Q: The target is the bacterial TubC N-terminal docking domain-containing protein, with this sequence: MATVISLREVIEAMEMQGENCLSYLDPDTGEIVTATKEERRLAEETQESLDELPEWQLQMVRRVRAVLASNCCLQLPDRFEIHEWSIMDEFAQAQRSERARQELLEAIHGVGAFRMFRSTIRRLGIEQSWYRFREEALAEIARNWLEAHRLPYK

The starting minibinder is: MSKLKKELEKLVEEVVENFTEEKFLKAIDKAKEINKEINDEKIIKILAPALLPLFIILRGAFKRGQSPLYDELVEFADDIYEKYKEKKEENN

Modelled complex:
Amino acid sequence: MATVISLREVIEAMEMQGENCLSYLDPDTGEIVTATKEERRLAEETQESLDELPEWQLQMVRRVRAVLASNCCLQLPDRFEIHEWSIMDEFAQAQRSERARQELLEAIHGVGAFRMFRSTIRRLGIEQSWYRFREEALAEIARNWLEAHRLPYK
Amino acid sequence: MSKLKKELEKLVEEVVENFTEEKFLKAIDKAKEINKEINDEKIIKILAPALLPLFIILRGAFKRGQSPLYDELVEFADDIYEKYKEKKEENN
Repeated sequence: MATVISLREVIEAMEMQGENCLSYLDPDTGEIVTATKEERRLAEETQESLDELPEWQLQMVRRVRAVLASNCCLQLPDRFEIHEWSIMDEFAQAQRSERARQELLEAIHGVGAFRMFRSTIRRLGIEQSWYRFREEALAEIARNWLEAHRLPYK
Repeated sequence: MSKLKKELEKLVEEVVENFTEEKFLKAIDKAKEINKEINDEKIIKILAPALLPLFIILRGAFKRGQSPLYDELVEFADDIYEKYKEKKEENN
């Protein structure tokens, strides 16, 4: 019997990734963990250094250690594979209002693109549309990634 | 530093054990206090591990649209990482 992966959990873990956090999947158990650089470092150290950690951090380190010990541990799609800027560009191009499209395109091509984009969608009142669009884009990336690795999911 | 770190760790534990919006906001306020008091790359080793469980608790909010709590957490985390990313590049 093959483990069935949670698509929702993959998407949520992809969301957690950033400059200091990476997410991993153990395909044998379906376990997904997100780890900071510090938790990954601690997972590789001796047990003695873990005794001074608060309980919530110790539990995270233990989960990270277990998943990284898996023979077929997989890192989830990272920021390069998600292409956040490209999703923003696609959203901007999809706007039916010419003014909204132009303002969004100007925002993502300028300095501080991410901050300017968020400011623009708030001012235009289209934040909910953006979050739905982004969620669908991430879901497509997650499905394609799972299928490329031949991992069953639900 | 040590006192503030222990206070944050305890507040995060309270959120993890039994989430409420009030506990969550107290933990965030403490993290913001630490960020203001300390202007050192070492702060990332304290704050990043504490922020992660808070993100995990809020991960479901994306399913029902944007959570105001999640937005606040994301903006705070981004501010911290960009601030210290720039410092690393200048010091190298």

A: All structures and binding outcomes here are computed predictions, not measurements.

Q: The first step is E9D, in helix 1. The binder's Glu9 rests against the target's Pro54 and Trp56, with a backbone hydrogen bond to the latter. Explain what E9D does to binding.

A: It is predicted to enhance binding, and this variant becomes the parent, the design that further mutations build on. Asp9 keeps the same contacts with a shorter side chain, while the binder's Leu52 gains contact with target Met16. The contacts at position 9 do not explain the gain.

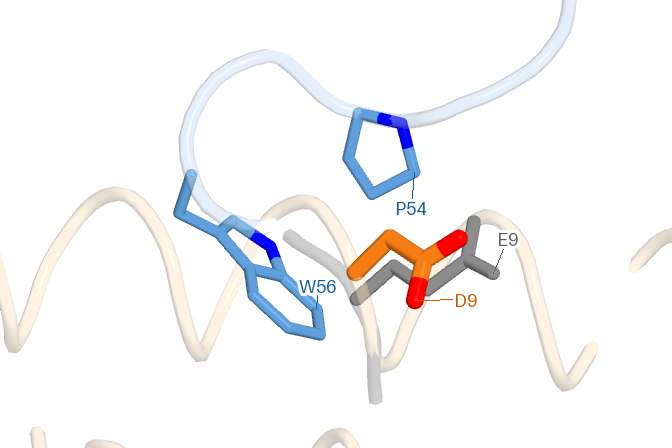
E9D beside target Pro54 and Trp56, with the old side chain in gray, the new one in orange and target residues in blue. These views use one predicted model apiece and draw its polar contacts as dashes; only those that persist from model to model count as bonds in the text.

Q: The binder's Gln66, in a loop, only grazes target Gln128. True or false: compared with the parent, Q66V changes binding very little.

A: True, as modelled, so the parent stays. Val66 also just brushes Gln128, and the binder's Leu52 loses its contact with target Met16. The glutamine's amide probably contributes little.

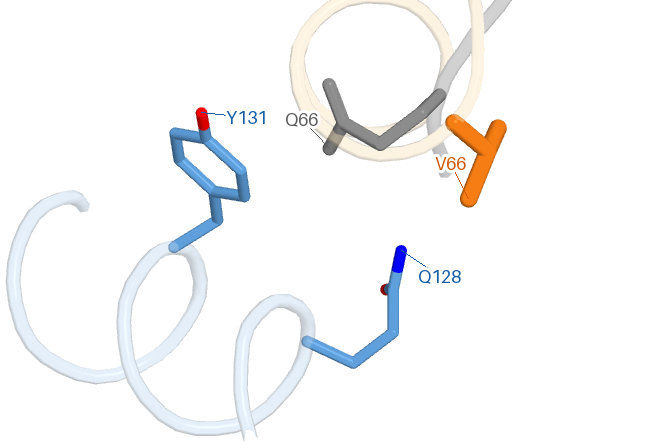
Q66V with target Gln128 and Tyr131.

Q: Q66L puts leucine in place of that same glutamine near target Gln128. Is its effect on affinity enhancing, neutral or detrimental?

A: Neutral in the prediction, and it is not kept. Leu66 has no lasting contact with the target, which suggests that this position offers a hydrophobic side chain little to bury against.

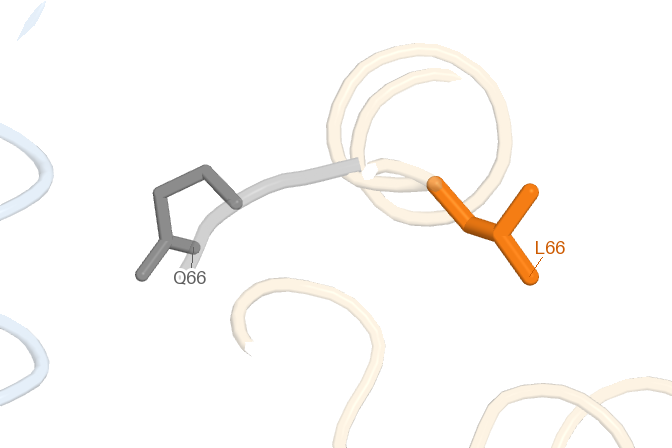
Q66L, with the old binder laid onto the new pose and no target residue close enough to draw.

Q: Next door in the loop, the binder's Gly65 also skims target Gln128. What's G65Y likely to do to binding?

A: Likely diminish it greatly, so Gly65 stays. The variant has no reliable predicted placement on the target, so its contacts are unknown. The loop may need a backbone shape that glycine adopts easily, or may lack room for a ring.

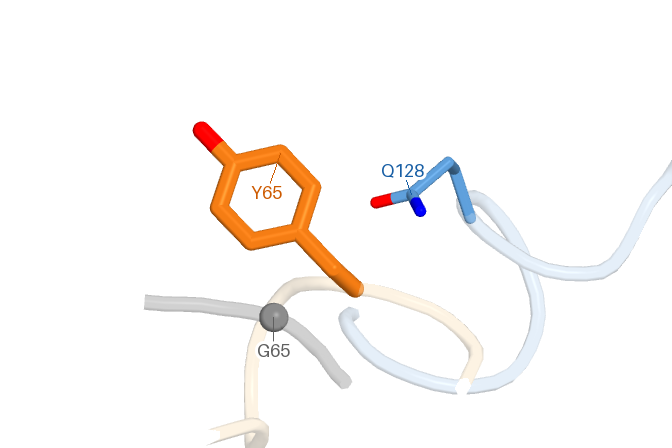
G65Y with target Gln128.

Q: The binder's Glu13, in helix 1, lies against target Trp56 and hydrogen-bonds to its backbone. Its Phe55, in helix 3, leans on target Met16. How does E13D/F55Y affect the thermodynamic favourability of binding?

A: It is predicted to go down sharply, and the parent stands. No trustworthy bound arrangement emerges. Aspartate may be too short for the hydrogen bond, or tyrosine's hydroxyl may be hard to accommodate, but the two effects cannot be separated.

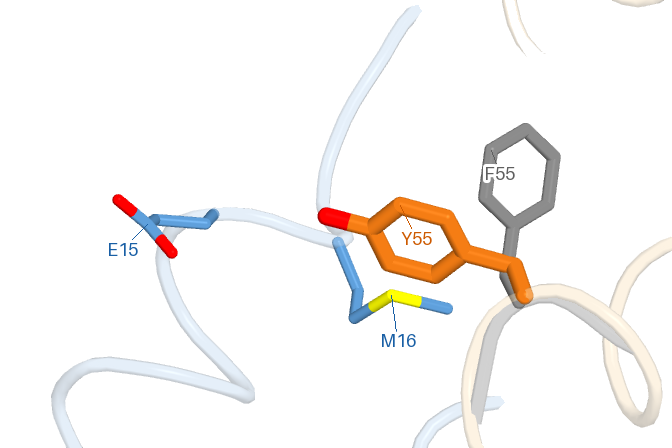
F55Y, laid onto the parent's pose, with target Glu15 and Met16.

Q: F55R alone replaces the binder's ring against target Met16. Does the binder bind better with it?

A: Yes, better by prediction, and F55R joins the parent. Arg55 still lies against Met16 and adds a hydrogen bond to its backbone. Arginine plausibly suits this spot because its hydrocarbon stem can pack while its tip donates hydrogen bonds. Elsewhere, the binder's Pro49 meets target Trp56 and its Arg64 hydrogen-bonds to target Tyr131, while its Ile44 and Leu52 lose target Asn20 and Met16, respectively.

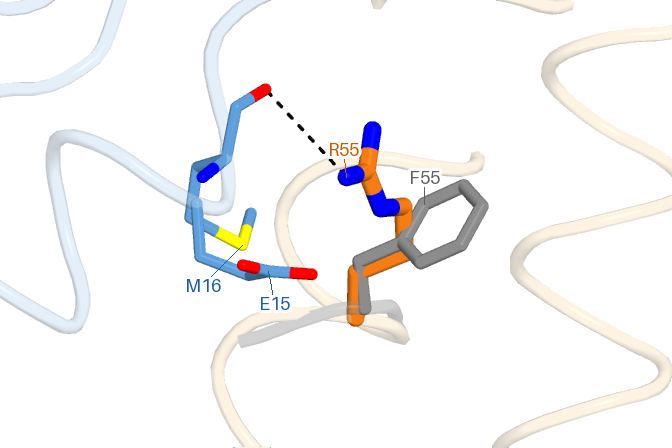
F55R with target Glu15 and Met16.

Q: In helix 3, the binder's Ala48 lightly brushes target Asn20 and Thr36, and its Leu52 nestles against target Thr34, Thr36 and Met60. Explain what A48R/L52M does to binding.

A: It severely impairs predicted binding, and neither mutation is kept. The variant cannot be placed with confidence. Arginine may crowd the space that alanine occupies, or flexible methionine may fit less well than branched leucine.

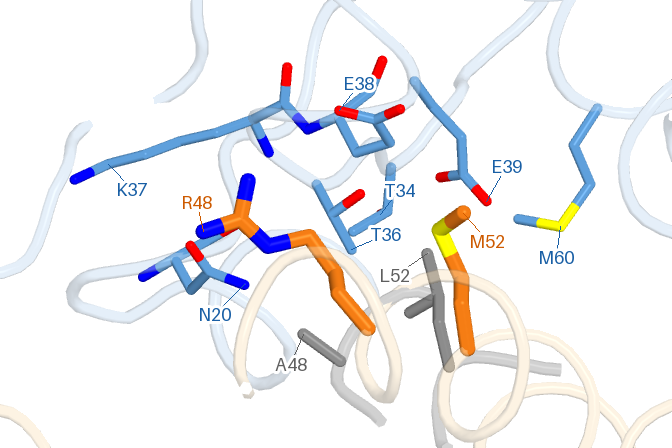
A48R/L52M, laid onto the parent's pose, with target residues including Asn20, Thr34, Thr36 and Met60.

Q: The binder's Lys83, in helix 4, has no stable contact with the target. True or false: K83D changes binding very little.

A: True in the prediction, so Lys83 remains. Asp83 does form a salt bridge with target Arg115. An exposed charge pair may barely repay the cost of displacing water, so a new contact need not be a gain.

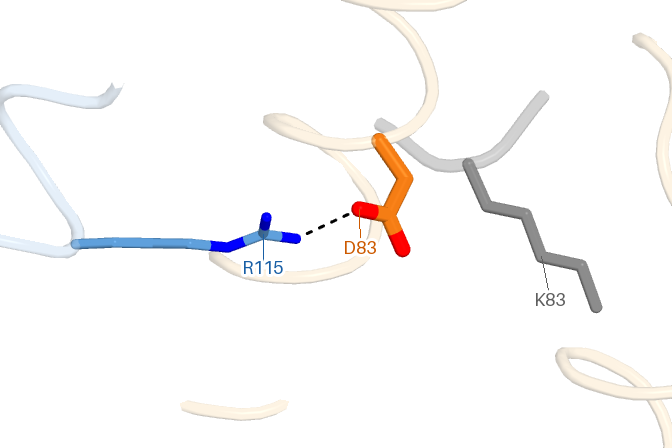
K83D with target Arg115.

Q: The binder's Arg55 touches target Met16 and hydrogen-bonds to its backbone. How would you classify the effect of R55I on affinity?

A: Detrimental, as computed, and the parent keeps arginine. Ile55 still touches Met16, but its side chain cannot make the hydrogen bond, which probably accounts for the decline. New contacts from the binder's Val16 to target Trp56 and from its Ile44 to target Asn20 do not compensate.

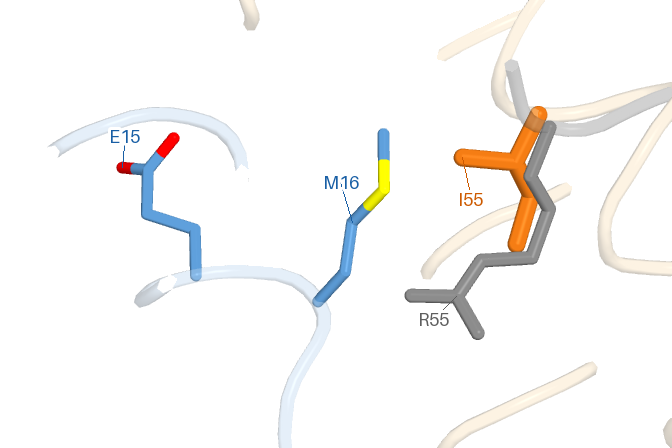
R55I with target Glu15 and Met16.

Q: The binder's Leu52 sits against target Thr34, Thr36 and Met60, and its loop residue Lys63 touches target Glu135 and forms a salt bridge with it. What's L52F/K63R likely to do to binding?

A: Likely weaken it a great deal, so the parent is unchanged. The modelled complex is too uncertain to give contacts. Since arginine preserves the positive charge, an oversized ring at position 52 is a tempting explanation, but this step does not isolate it.

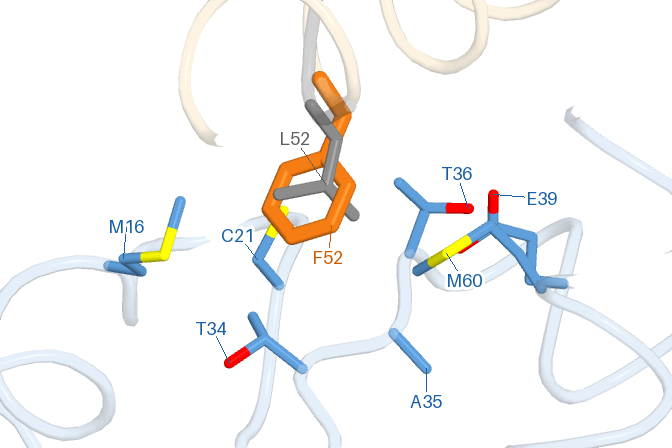
L52F with target residues including Thr34, Ala35, Thr36 and Met60.

Q: The binder's Gly60 and Ala61, in helix 3, make no consistent contact with the target. How is the favourability of binding affected by G60D/A61K?

A: It goes up in the prediction, and both mutations enter the parent. Neither new side chain holds a target contact either. Elsewhere, the binder's Pro49 reaches target Glu39, and its Glu75 meets target Arg118 while nearing the like charge of target Glu127. The benefit may be indirect, perhaps through the stability or position of helix 3, and neither mutation can be credited alone.

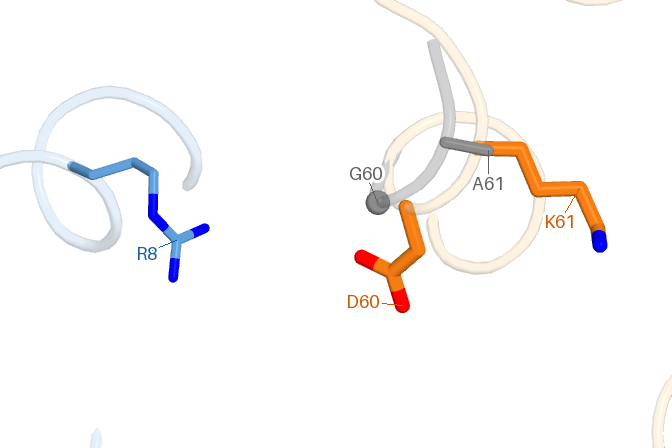
G60D/A61K with target Arg8.

Q: The binder's Pro53, also in helix 3, rests on target Trp56. Does the binder bind better with P53L?

A: No, predicted binding is about the same, and proline stays. Leu53 touches target Trp56 and Met60, and the binder's Lys45, Pro49 and Leu52 pick up target Glu38, Gln57 and Cys21, respectively. However, its Asp9 stops packing against Trp56, and its Arg55 loses the hydrogen bond to target Met16. The gains and losses may cancel.

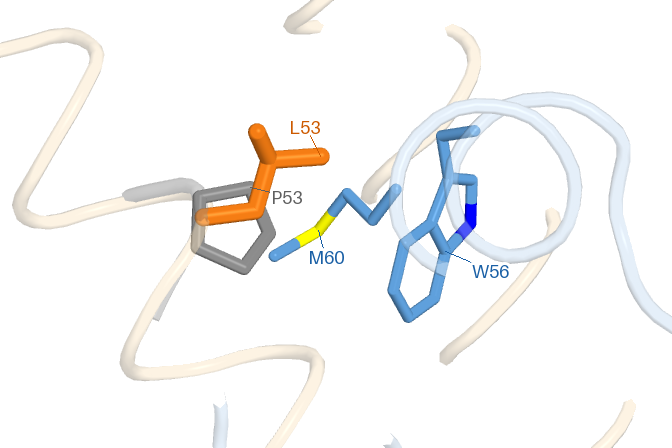
P53L with target Trp56 and Met60.

Q: In this parent, the binder's Glu13 contacts target Trp56, and its Leu52 contacts target Thr34, Ala35, Thr36 and Met60. Explain what E13L/L52G does to binding.

A: It is expected to impair binding greatly and is not carried forward. No dependable bound structure is predicted. Glycine removes leucine's packing surface and tends to loosen a helix, which could explain the drop, though losing Glu13 may matter too.

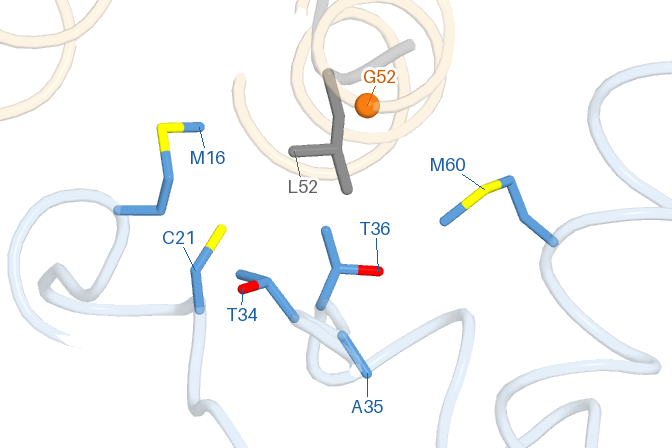
L52G with target residues including Thr34, Ala35, Thr36 and Met60.

Q: The binder's Arg55 has its packing and hydrogen bond with target Met16, and its Lys63 pairs with target Glu135. True or false: R55M/K63T changes binding very little.

A: False; modelled binding deteriorates sharply, and the parent stays. Met55 touches Met16 without the hydrogen bond, and Thr63 has no steady partner. The binder's Asp78 and Asp79 gain salt bridges to target Arg118 and Arg115, respectively, while its Glu86 loses Arg115 and its Pro49 loses target Glu39. Giving up the polar links at both mutated positions is a likely cause, in unknown proportions.

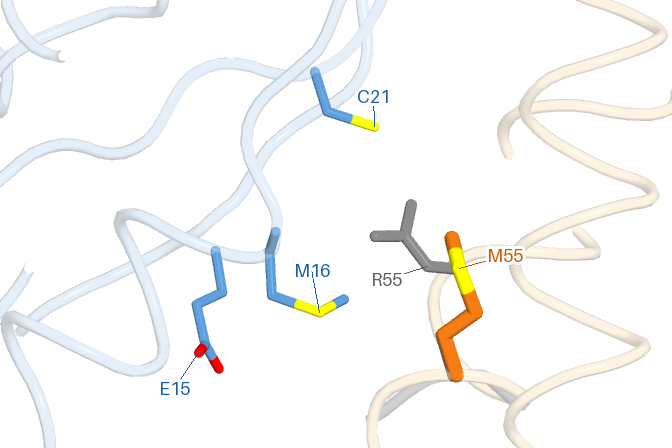
R55M with target Glu15, Met16 and Cys21.

Q: The binder's Lys5, in helix 1, has no regular target contact, while its Glu86, in helix 4, forms a salt bridge with target Arg115. Classify K5D/E86R: enhancing, neutral or detrimental?

A: Detrimental to predicted affinity, so both are left out. Neither new residue keeps a target contact. The binder's Glu75 and Asp79 also lose target Arg118, and its Asp9 no longer packs against target Trp56. Reversing a charge that faces target arginines plausibly unsettles helix 4, although K5D may contribute.

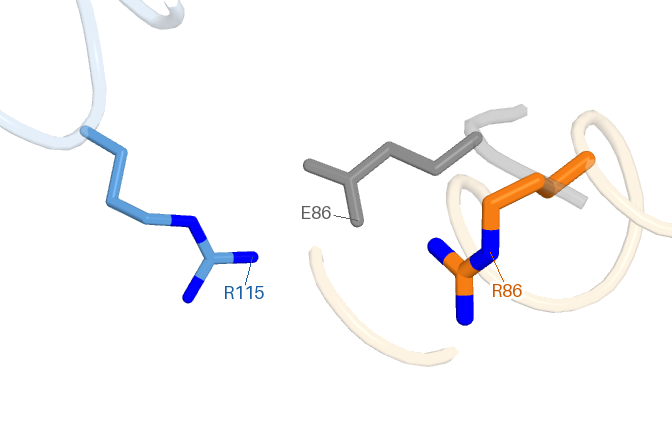
E86R with target Arg115.

Q: The binder's Asp9 lies against target Pro54 and Trp56, with a backbone hydrogen bond to Trp56, and its Ala48 touches target Thr36. What's D9K/A48I likely to do to binding?

A: Likely diminish it substantially, and the parent holds. Lys9 and Ile48 both retain those contacts, but the binder's Pro49 trades target Glu39 and Trp56 for Thr36, and its Ala50 loses Trp56. Bulk at position 48 may shift helix 3, which would also fit A48R/L52M, but the charge reversal at position 9 cannot be excluded.

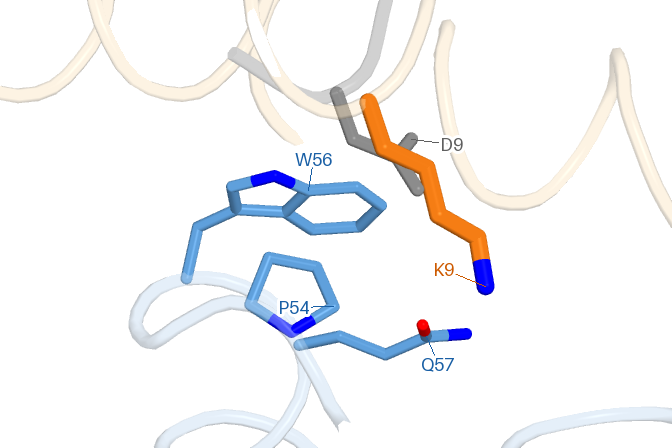
D9K with target Pro54, Trp56 and Gln57.

Q: D9E returns the binder's Asp9, against target Pro54 and Trp56, to glutamate. How does that affect the favourability of binding?

A: It is essentially unaffected in the prediction, so Asp9 stays. Glu9 makes the same contacts, backbone hydrogen bond included, while the binder's Ala50 loses target Trp56 and its Glu86 loses target Arg115. Aspartate's earlier advantage may depend on the rest of the sequence.

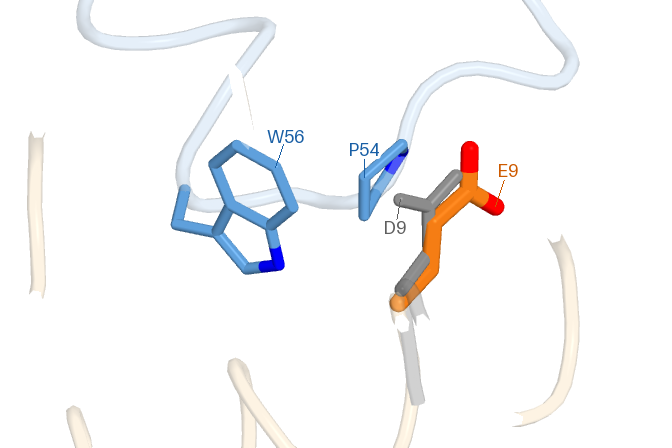
D9E with target Pro54 and Trp56.

Q: Which design ranks best overall?

A: The parent carrying E9D/F55R/G60D/A61K, which is predicted to bind far better than the start, with a confidently modelled interface. Its sequence is: MSKLKKELDKLVEEVVENFTEEKFLKAIDKAKEINKEINDEKIIKILAPALLPLRIILRDKFKRGQSPLYDELVEFADDIYEKYKEKKEENN

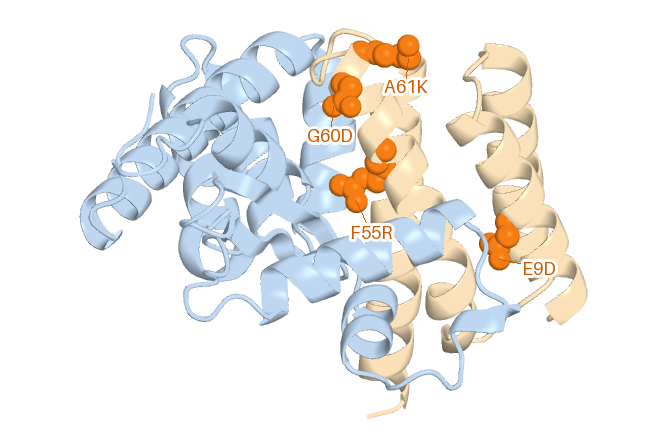
The whole final complex, with the target in pale blue, the binder in pale orange and side chains that differ from the start as orange spheres.

Q: What does this target want from a binder?

A: The predictions favor close packing around target Trp56, supplied by the binder's Asp9, Val12, Glu13 and Val16 in helix 1 and Pro49, Ala50 and Pro53 in helix 3. Glutamate serves about as well at position 9 in the final design, as does leucine at 53. Against the target strand from Thr34 to Thr36, they favor a small Ala48 and a medium-sized hydrophobic Leu52, which also reaches target Met60. At binder position 55, they favor arginine, which both packs against target Met16 and hydrogen-bonds to its backbone.

Around that core, they favor polar partners. The binder's Lys63 and Arg64 meet target Glu135 and Tyr131, and its acidic Glu75, Asp79 and Glu86 pair with target Arg122, Arg118 and Arg115, respectively. The binder's Asp60 and Lys61 help as a pair without steady target contact, whereas hydrophobic residues at 66 or an extra acid at 83 add little.

The predictions argue against tyrosine in place of the binder's Gly65 and against a purely hydrophobic residue at 55. They also caution against enlarging Ala48, replacing Glu13, Leu52 or Lys63, and putting a positive charge at 9 or 86, though that evidence comes only from paired mutations.